# Mutations in a nanobody designed against CheW

The target was the chemotaxis protein CheW from *Rhodoblastus* sp.

Target sequence: MSFEPSRMSSEAPRAAANALDGYFSIKVADDVFGLPVTRVQTIFRIGPVTRAPGGPRDIVGLVNLRGKIVTAVSLRRRLGLKAEGDGPGSLAIGIEHAGEAFALLVDEIGDVLSLAPDTTVAPPPHIARGRAKFAAAYHRVAGTLMPLLNIDAVFDFTEDR

Starting nanobody (VHH), numbered sequentially along the chain: QVKLEESGGGSVQTGGSLRLTCAASGRNFRPLIMGWFRQAPGKEREFVSGINWSDGSTGYADSVKGRFTISRDNAKNTVDLQMNSLKPEDTAIYYCAALGGVRGSDVIEIQLYWGQGTQVTVSS

All structures and outcomes were computed from predicted binding interfaces, not measured.

## I to L at position 33

Changing I to L at position 33, in CDR1, was predicted to diminish binding. I33 had packed against the target's L20 and V112, whereas the variant could not be docked with confidence. Leucine is equally hydrophobic but branches differently, so shape may have mattered in this pose.

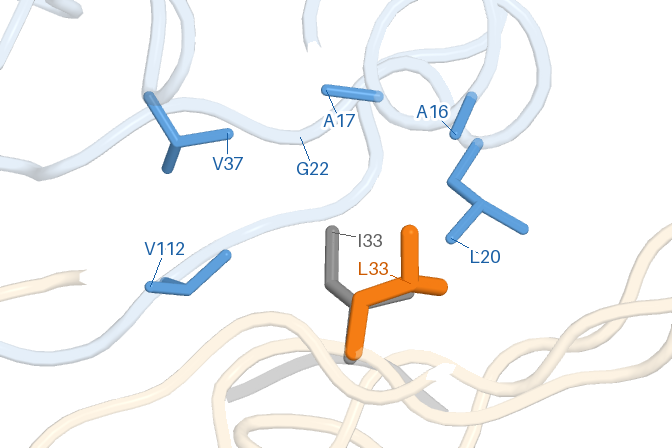
I to L at position 33, overlaid on the earlier pose near target L20 and V112, with the old side chain gray, the new one orange and target residues blue. In every panel, a dashed line is a polar contact in that particular model; the discussion ignores those that don't recur across predictions.

## D to S at position 55

The variant with D to S at position 55, in CDR2, scored below the current lead, still the starting design. D55 had only grazed target V112, L113 and S114. Such faint contacts did not explain why the smaller, uncharged serine left the pose uncertain.

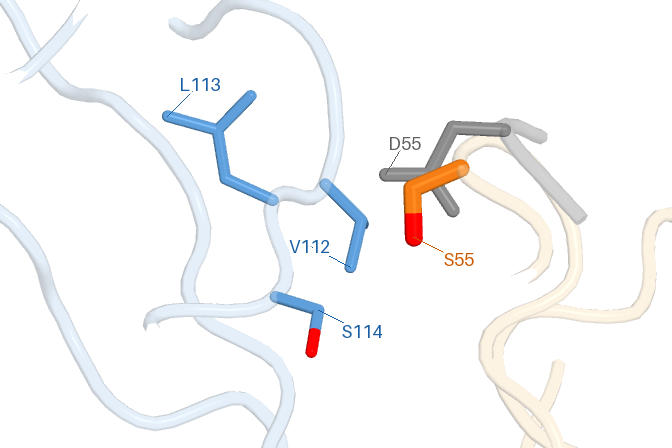
D to S at position 55, with target V112, L113 and S114.

## I to M at position 110 and L to I at position 112

With these two CDR3 mutations, the modelled interaction got weaker. The binder's I110 had formed a backbone-to-backbone hydrogen bond with target Q41 and packed on I43, both in a strand, while its L112 had no consistent contact. No reliable pose emerged, and the effects of the two mutations could not be separated.

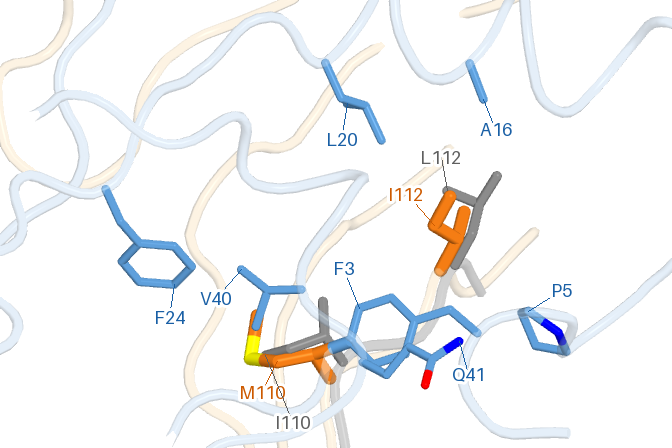
I to M at position 110 and L to I at position 112, with target L20, F24, V40 and Q41.

## I to L at position 110

On its own, I to L at position 110 also came out behind in the prediction, with no dependable placement. Isoleucine branches next to the backbone and favors an extended chain, which may have helped it pair with target Q41 while packing on I43.

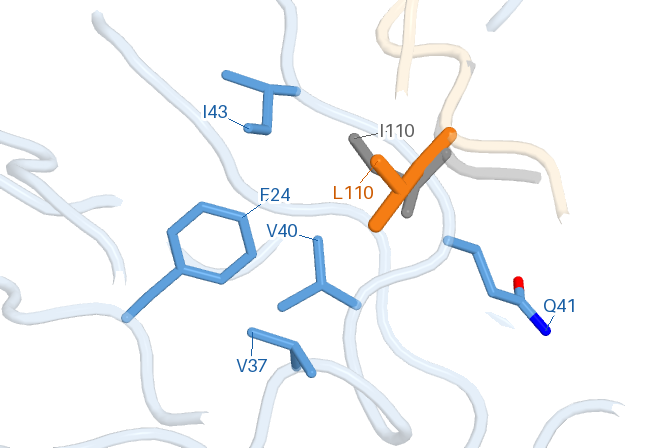
I to L at position 110, overlaid on the earlier pose near target V40, Q41 and I43.

## N to W at position 52

N to W at position 52, in CDR2, was predicted to diminish binding. N52 had packed on target V112 and hydrogen-bonded to its backbone and to S114. The variant's pose was unresolved, perhaps because a bulky tryptophan could not reproduce the bonds of a compact amide.

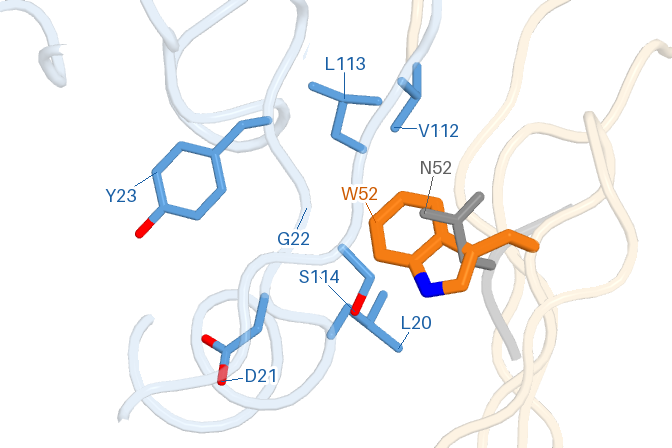
N to W at position 52, with target V112, L113 and S114.

## G to M at position 50

The modelled interaction got weaker with G to M at position 50, in CDR2. G50 had just brushed target L20, and the methionine variant found no convincing pose. Glycine has no side chain, so it may have been leaving room that L20 needed.

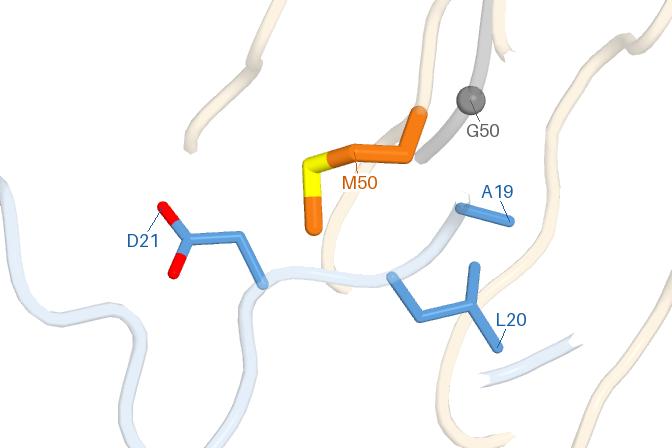
G to M at position 50, with target A19, L20 and D21.

## I to N at position 110

The variant carrying I to N at position 110 scored below the current lead and could not be placed reliably. Polar asparagine was probably a poor substitute against the hydrophobic target I43. Since leucine had also lost ground, the position appeared to depend on shape as well as hydrophobicity.

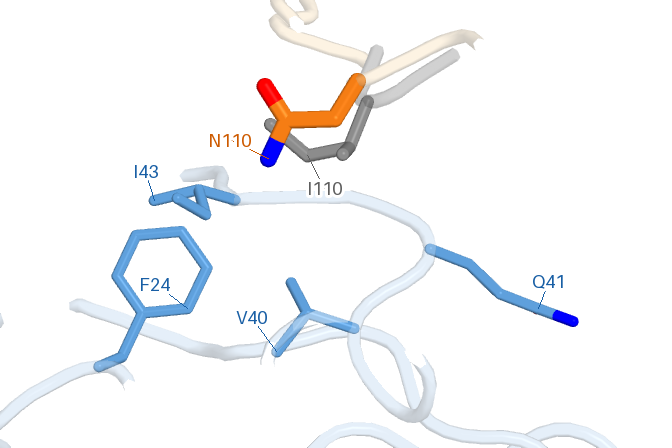
I to N at position 110, overlaid on the earlier pose near target V40, Q41 and I43.

## G to L at position 50 and D to N at position 55

This CDR2 pair came out behind in the prediction. G50 had lightly touched target L20, and D55 the stretch from V112 to S114, but the variant's pose was uncertain. Either added bulk or lost charge could have contributed, and both positions had already fared poorly with other replacements.

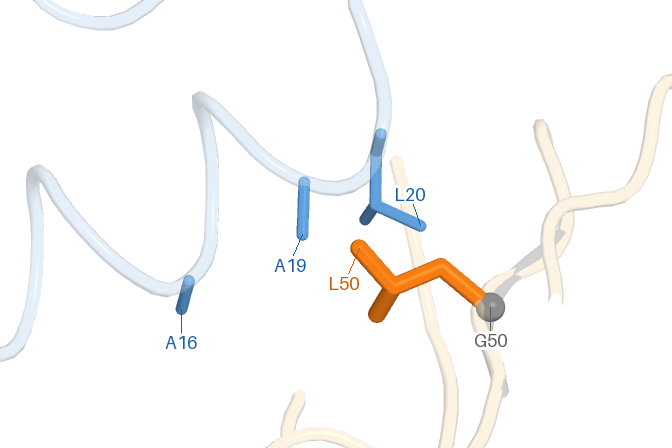
G to L at position 50, overlaid on the earlier pose near target A16, A19 and L20.

## D to Y at position 106

Binding was predicted to diminish with D to Y at position 106, in CDR3. D106 had skimmed target I43, F44 and R45, and tyrosine gave no trustworthy pose. Losing a negative charge near R45 might have mattered, although no salt bridge had been modelled there.

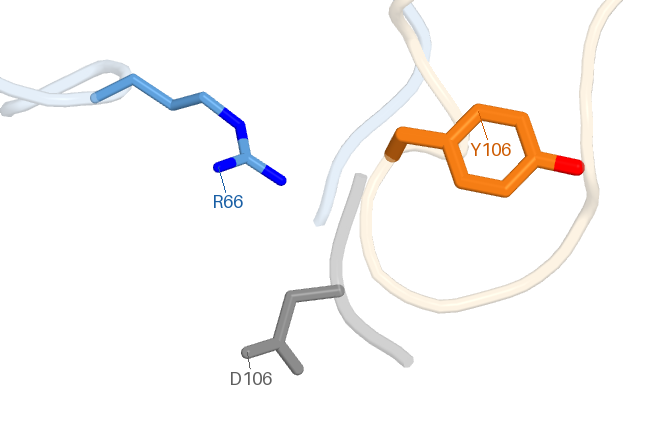
D to Y at position 106, overlaid on the earlier pose near target R66.

## I to N at position 33 and L to E at position 112

Together, these mutations scored below the current lead and left the docking unresolved. A polar residue would be expected to suit target L20 and V112 less well than the binder's I33 had. The binder's L112 had no lasting contact, but an effect from the new charge there could not be excluded.

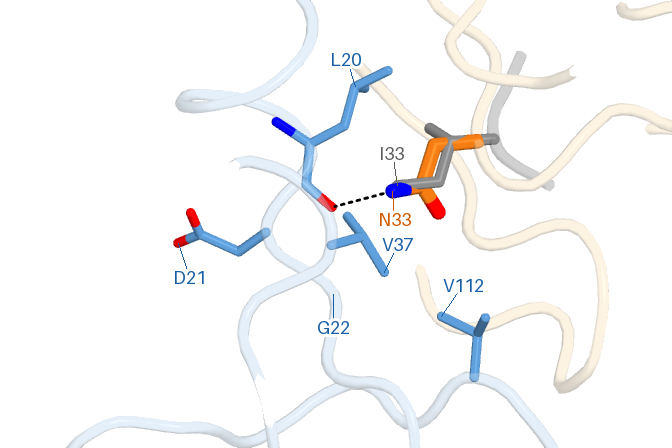
I to N at position 33, with target L20, D21 and V112.

## S to P at position 54

S to P at position 54, in CDR2, made the modelled interaction weaker. S54 had packed on target D111 and hydrogen-bonded to the backbone of V112. Proline cannot donate a hydrogen bond and restricts the loop, either of which might explain the absence of a reliable pose.

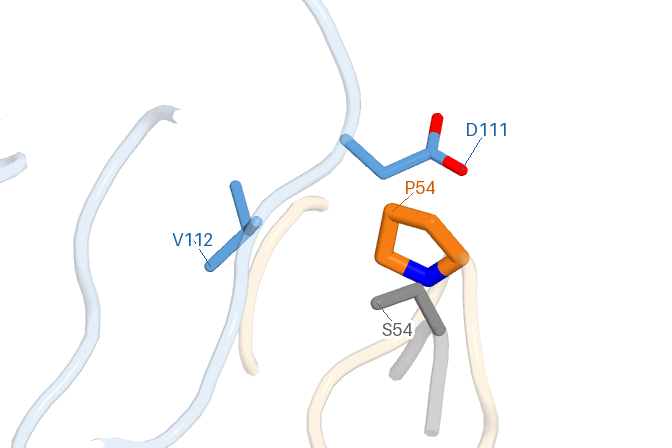
S to P at position 54, with target D111 and V112.

## L to I at position 32 and V to T at position 107

The variant combining these mutations came out behind in the prediction, without a well-defined pose. L32, in CDR1, had packed on target F24 and V112, while V107, in CDR3, had grazed I43 and F44. One mutation reshaped a hydrophobic side chain and the other added a hydroxyl, and neither was tested alone.

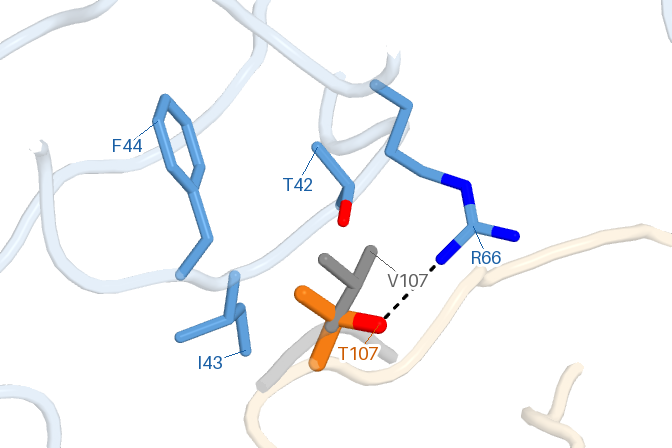
V to T at position 107, with target T42, I43, F44 and R66.

## L to R at position 99

L to R at position 99, in CDR3, was predicted to boost binding greatly, and this variant became the current lead. L99 had packed on V37, in a target helix. R99 kept that contact, extended it to T38 and hydrogen-bonded to the backbone of L20, in a target loop.

Arginine's long hydrocarbon stem can pack while its tip donates hydrogen bonds, which probably suited a hydrophobic patch beside accessible backbone. The pose also shifted, and the binder's S54 lost its hydrogen bond to target V112, so the gain may not have been purely local.

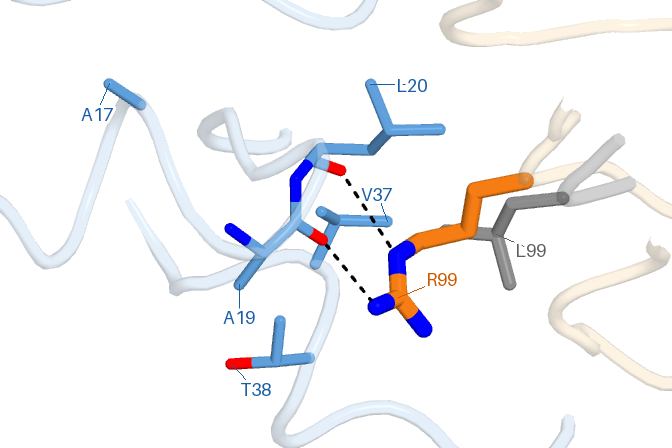
L to R at position 99, with target L20, V37 and T38.

## G to V at position 35 and L to H at position 112

Added to the R99 lead, this pair made the modelled interaction much weaker, and no credible pose remained. The binder's G35, in CDR1, and L112 had both lightly touched target L20. Crowding by valine or the polarity of histidine could have disturbed that area, but their roles were not separated.

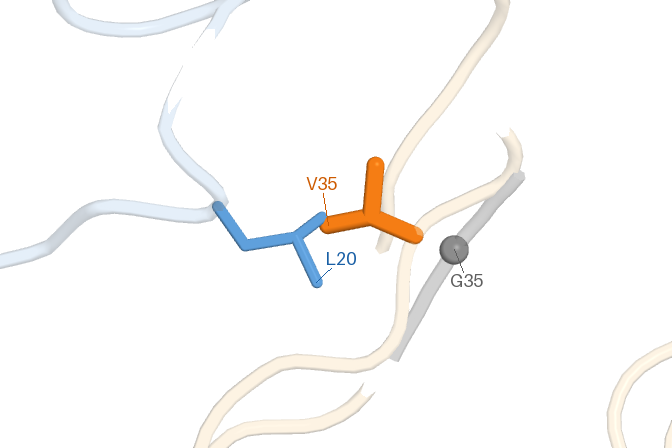
G to V at position 35, overlaid on the earlier pose near target L20.

## G to V at position 50

The variant with G to V at position 50 scored below the current lead. G50 had brushed target L20, and V50 made only faint contact with A19 and L20. As with methionine and leucine, a larger side chain did not help, suggesting that this position was best left open.

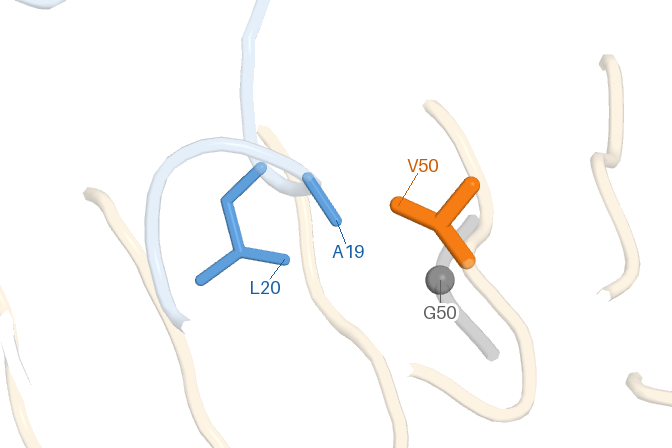
G to V at position 50, with target A19 and L20.

## I to L at position 33 and E to D at position 109

These mutations came out ahead in the prediction, and both were carried into the current lead. Like I33, L33 packed on target L20, D21 and V112. In CDR3, the shorter D109 kept the salt bridge with target R66 but lacked the packing that E109 had made there. The binder's S57 also lost a hydrogen bond to target S114.

These contacts did not explain the gain. L33 had scored below isoleucine in the starting design, so it may have suited the shifted pose better, or D109 may have been responsible.

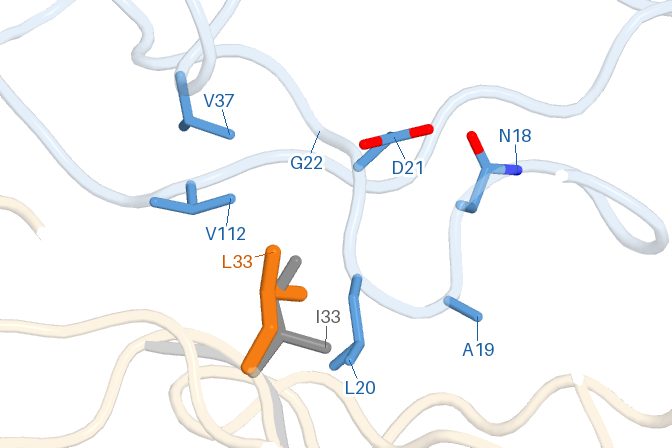
I to L at position 33, with the old binder overlaid on the new pose near target L20, D21 and V112.

## G to D at position 104

The modelled interaction got stronger with G to D at position 104, in CDR3, and the mutation joined the current lead. G104 had made no consistent contact, whereas D104 formed a salt bridge with target R66. Additional negative charge probably complemented this positively charged loop residue.

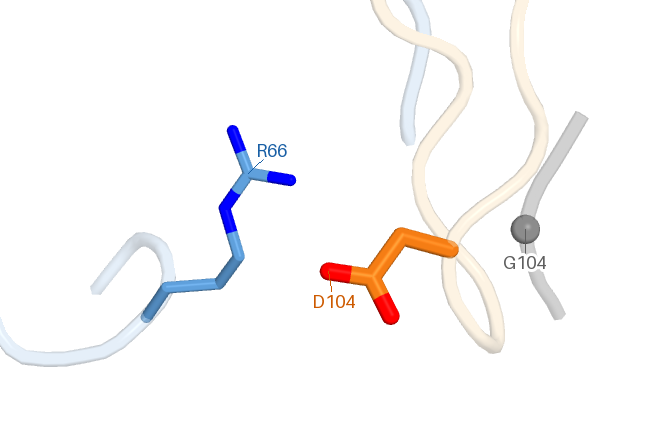
G to D at position 104, with target R66.

## D to E at position 104

D to E at position 104 scored about level with the current lead, which kept D104. The longer glutamate lost the salt bridge to target R66 and had no stable contact. The earlier gain may therefore have come from nearby negative charge, or from replacing a flexible glycine, more than from that particular bridge.

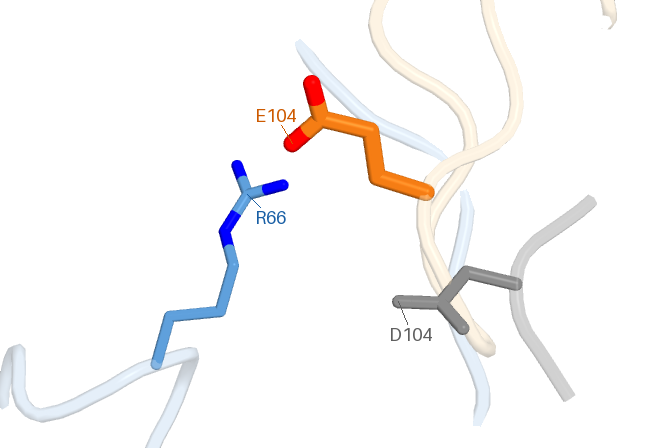
D to E at position 104, with target R66.

## Final design and target preferences

The best design carried I to L at position 33, L to R at position 99, G to D at position 104 and E to D at position 109. It scored far above the starting design, and its interface was predicted with confidence.

Final sequence: QVKLEESGGGSVQTGGSLRLTCAASGRNFRPLLMGWFRQAPGKEREFVSGINWSDGSTGYADSVKGRFTISRDNAKNTVDLQMNSLKPEDTAIYYCAARGGVRDSDVIDIQLYWGQGTQVTVSS

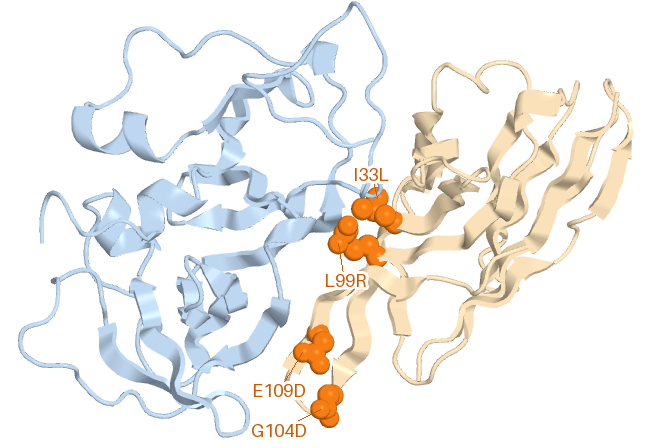
The final complex, with the target pale blue, the binder pale orange and side chains that differ from the start as orange spheres.

The predictions favored hydrophobic cover for target A19, L20, F24 and V112, supplied by the binder's L32, L33 and framework residues F37 and F47. They also favored a compact hydrogen-bonding residue at 52, facing target V112 and S114. The largest gain came from arginine at 99, which packed on target V37 and bonded to the L20 backbone.

Along the target strand, the binder's I108 and I110 paired through their backbones with I43 and Q41, and isoleucine was preferred at 110 over every alternative tried. The binder's V107 packed on target T42, F44, L65 and R66. Acidic side chains at 104 and 109 suited the area around R66.

The predictions argued against bulk at binder positions 50 and 52, proline at 54, and the tested replacements of D55 and D106. Changing G35 and L112 together was especially costly. Most of these losses were seen only in the starting design and lacked a reliable pose, so their structural causes remained tentative.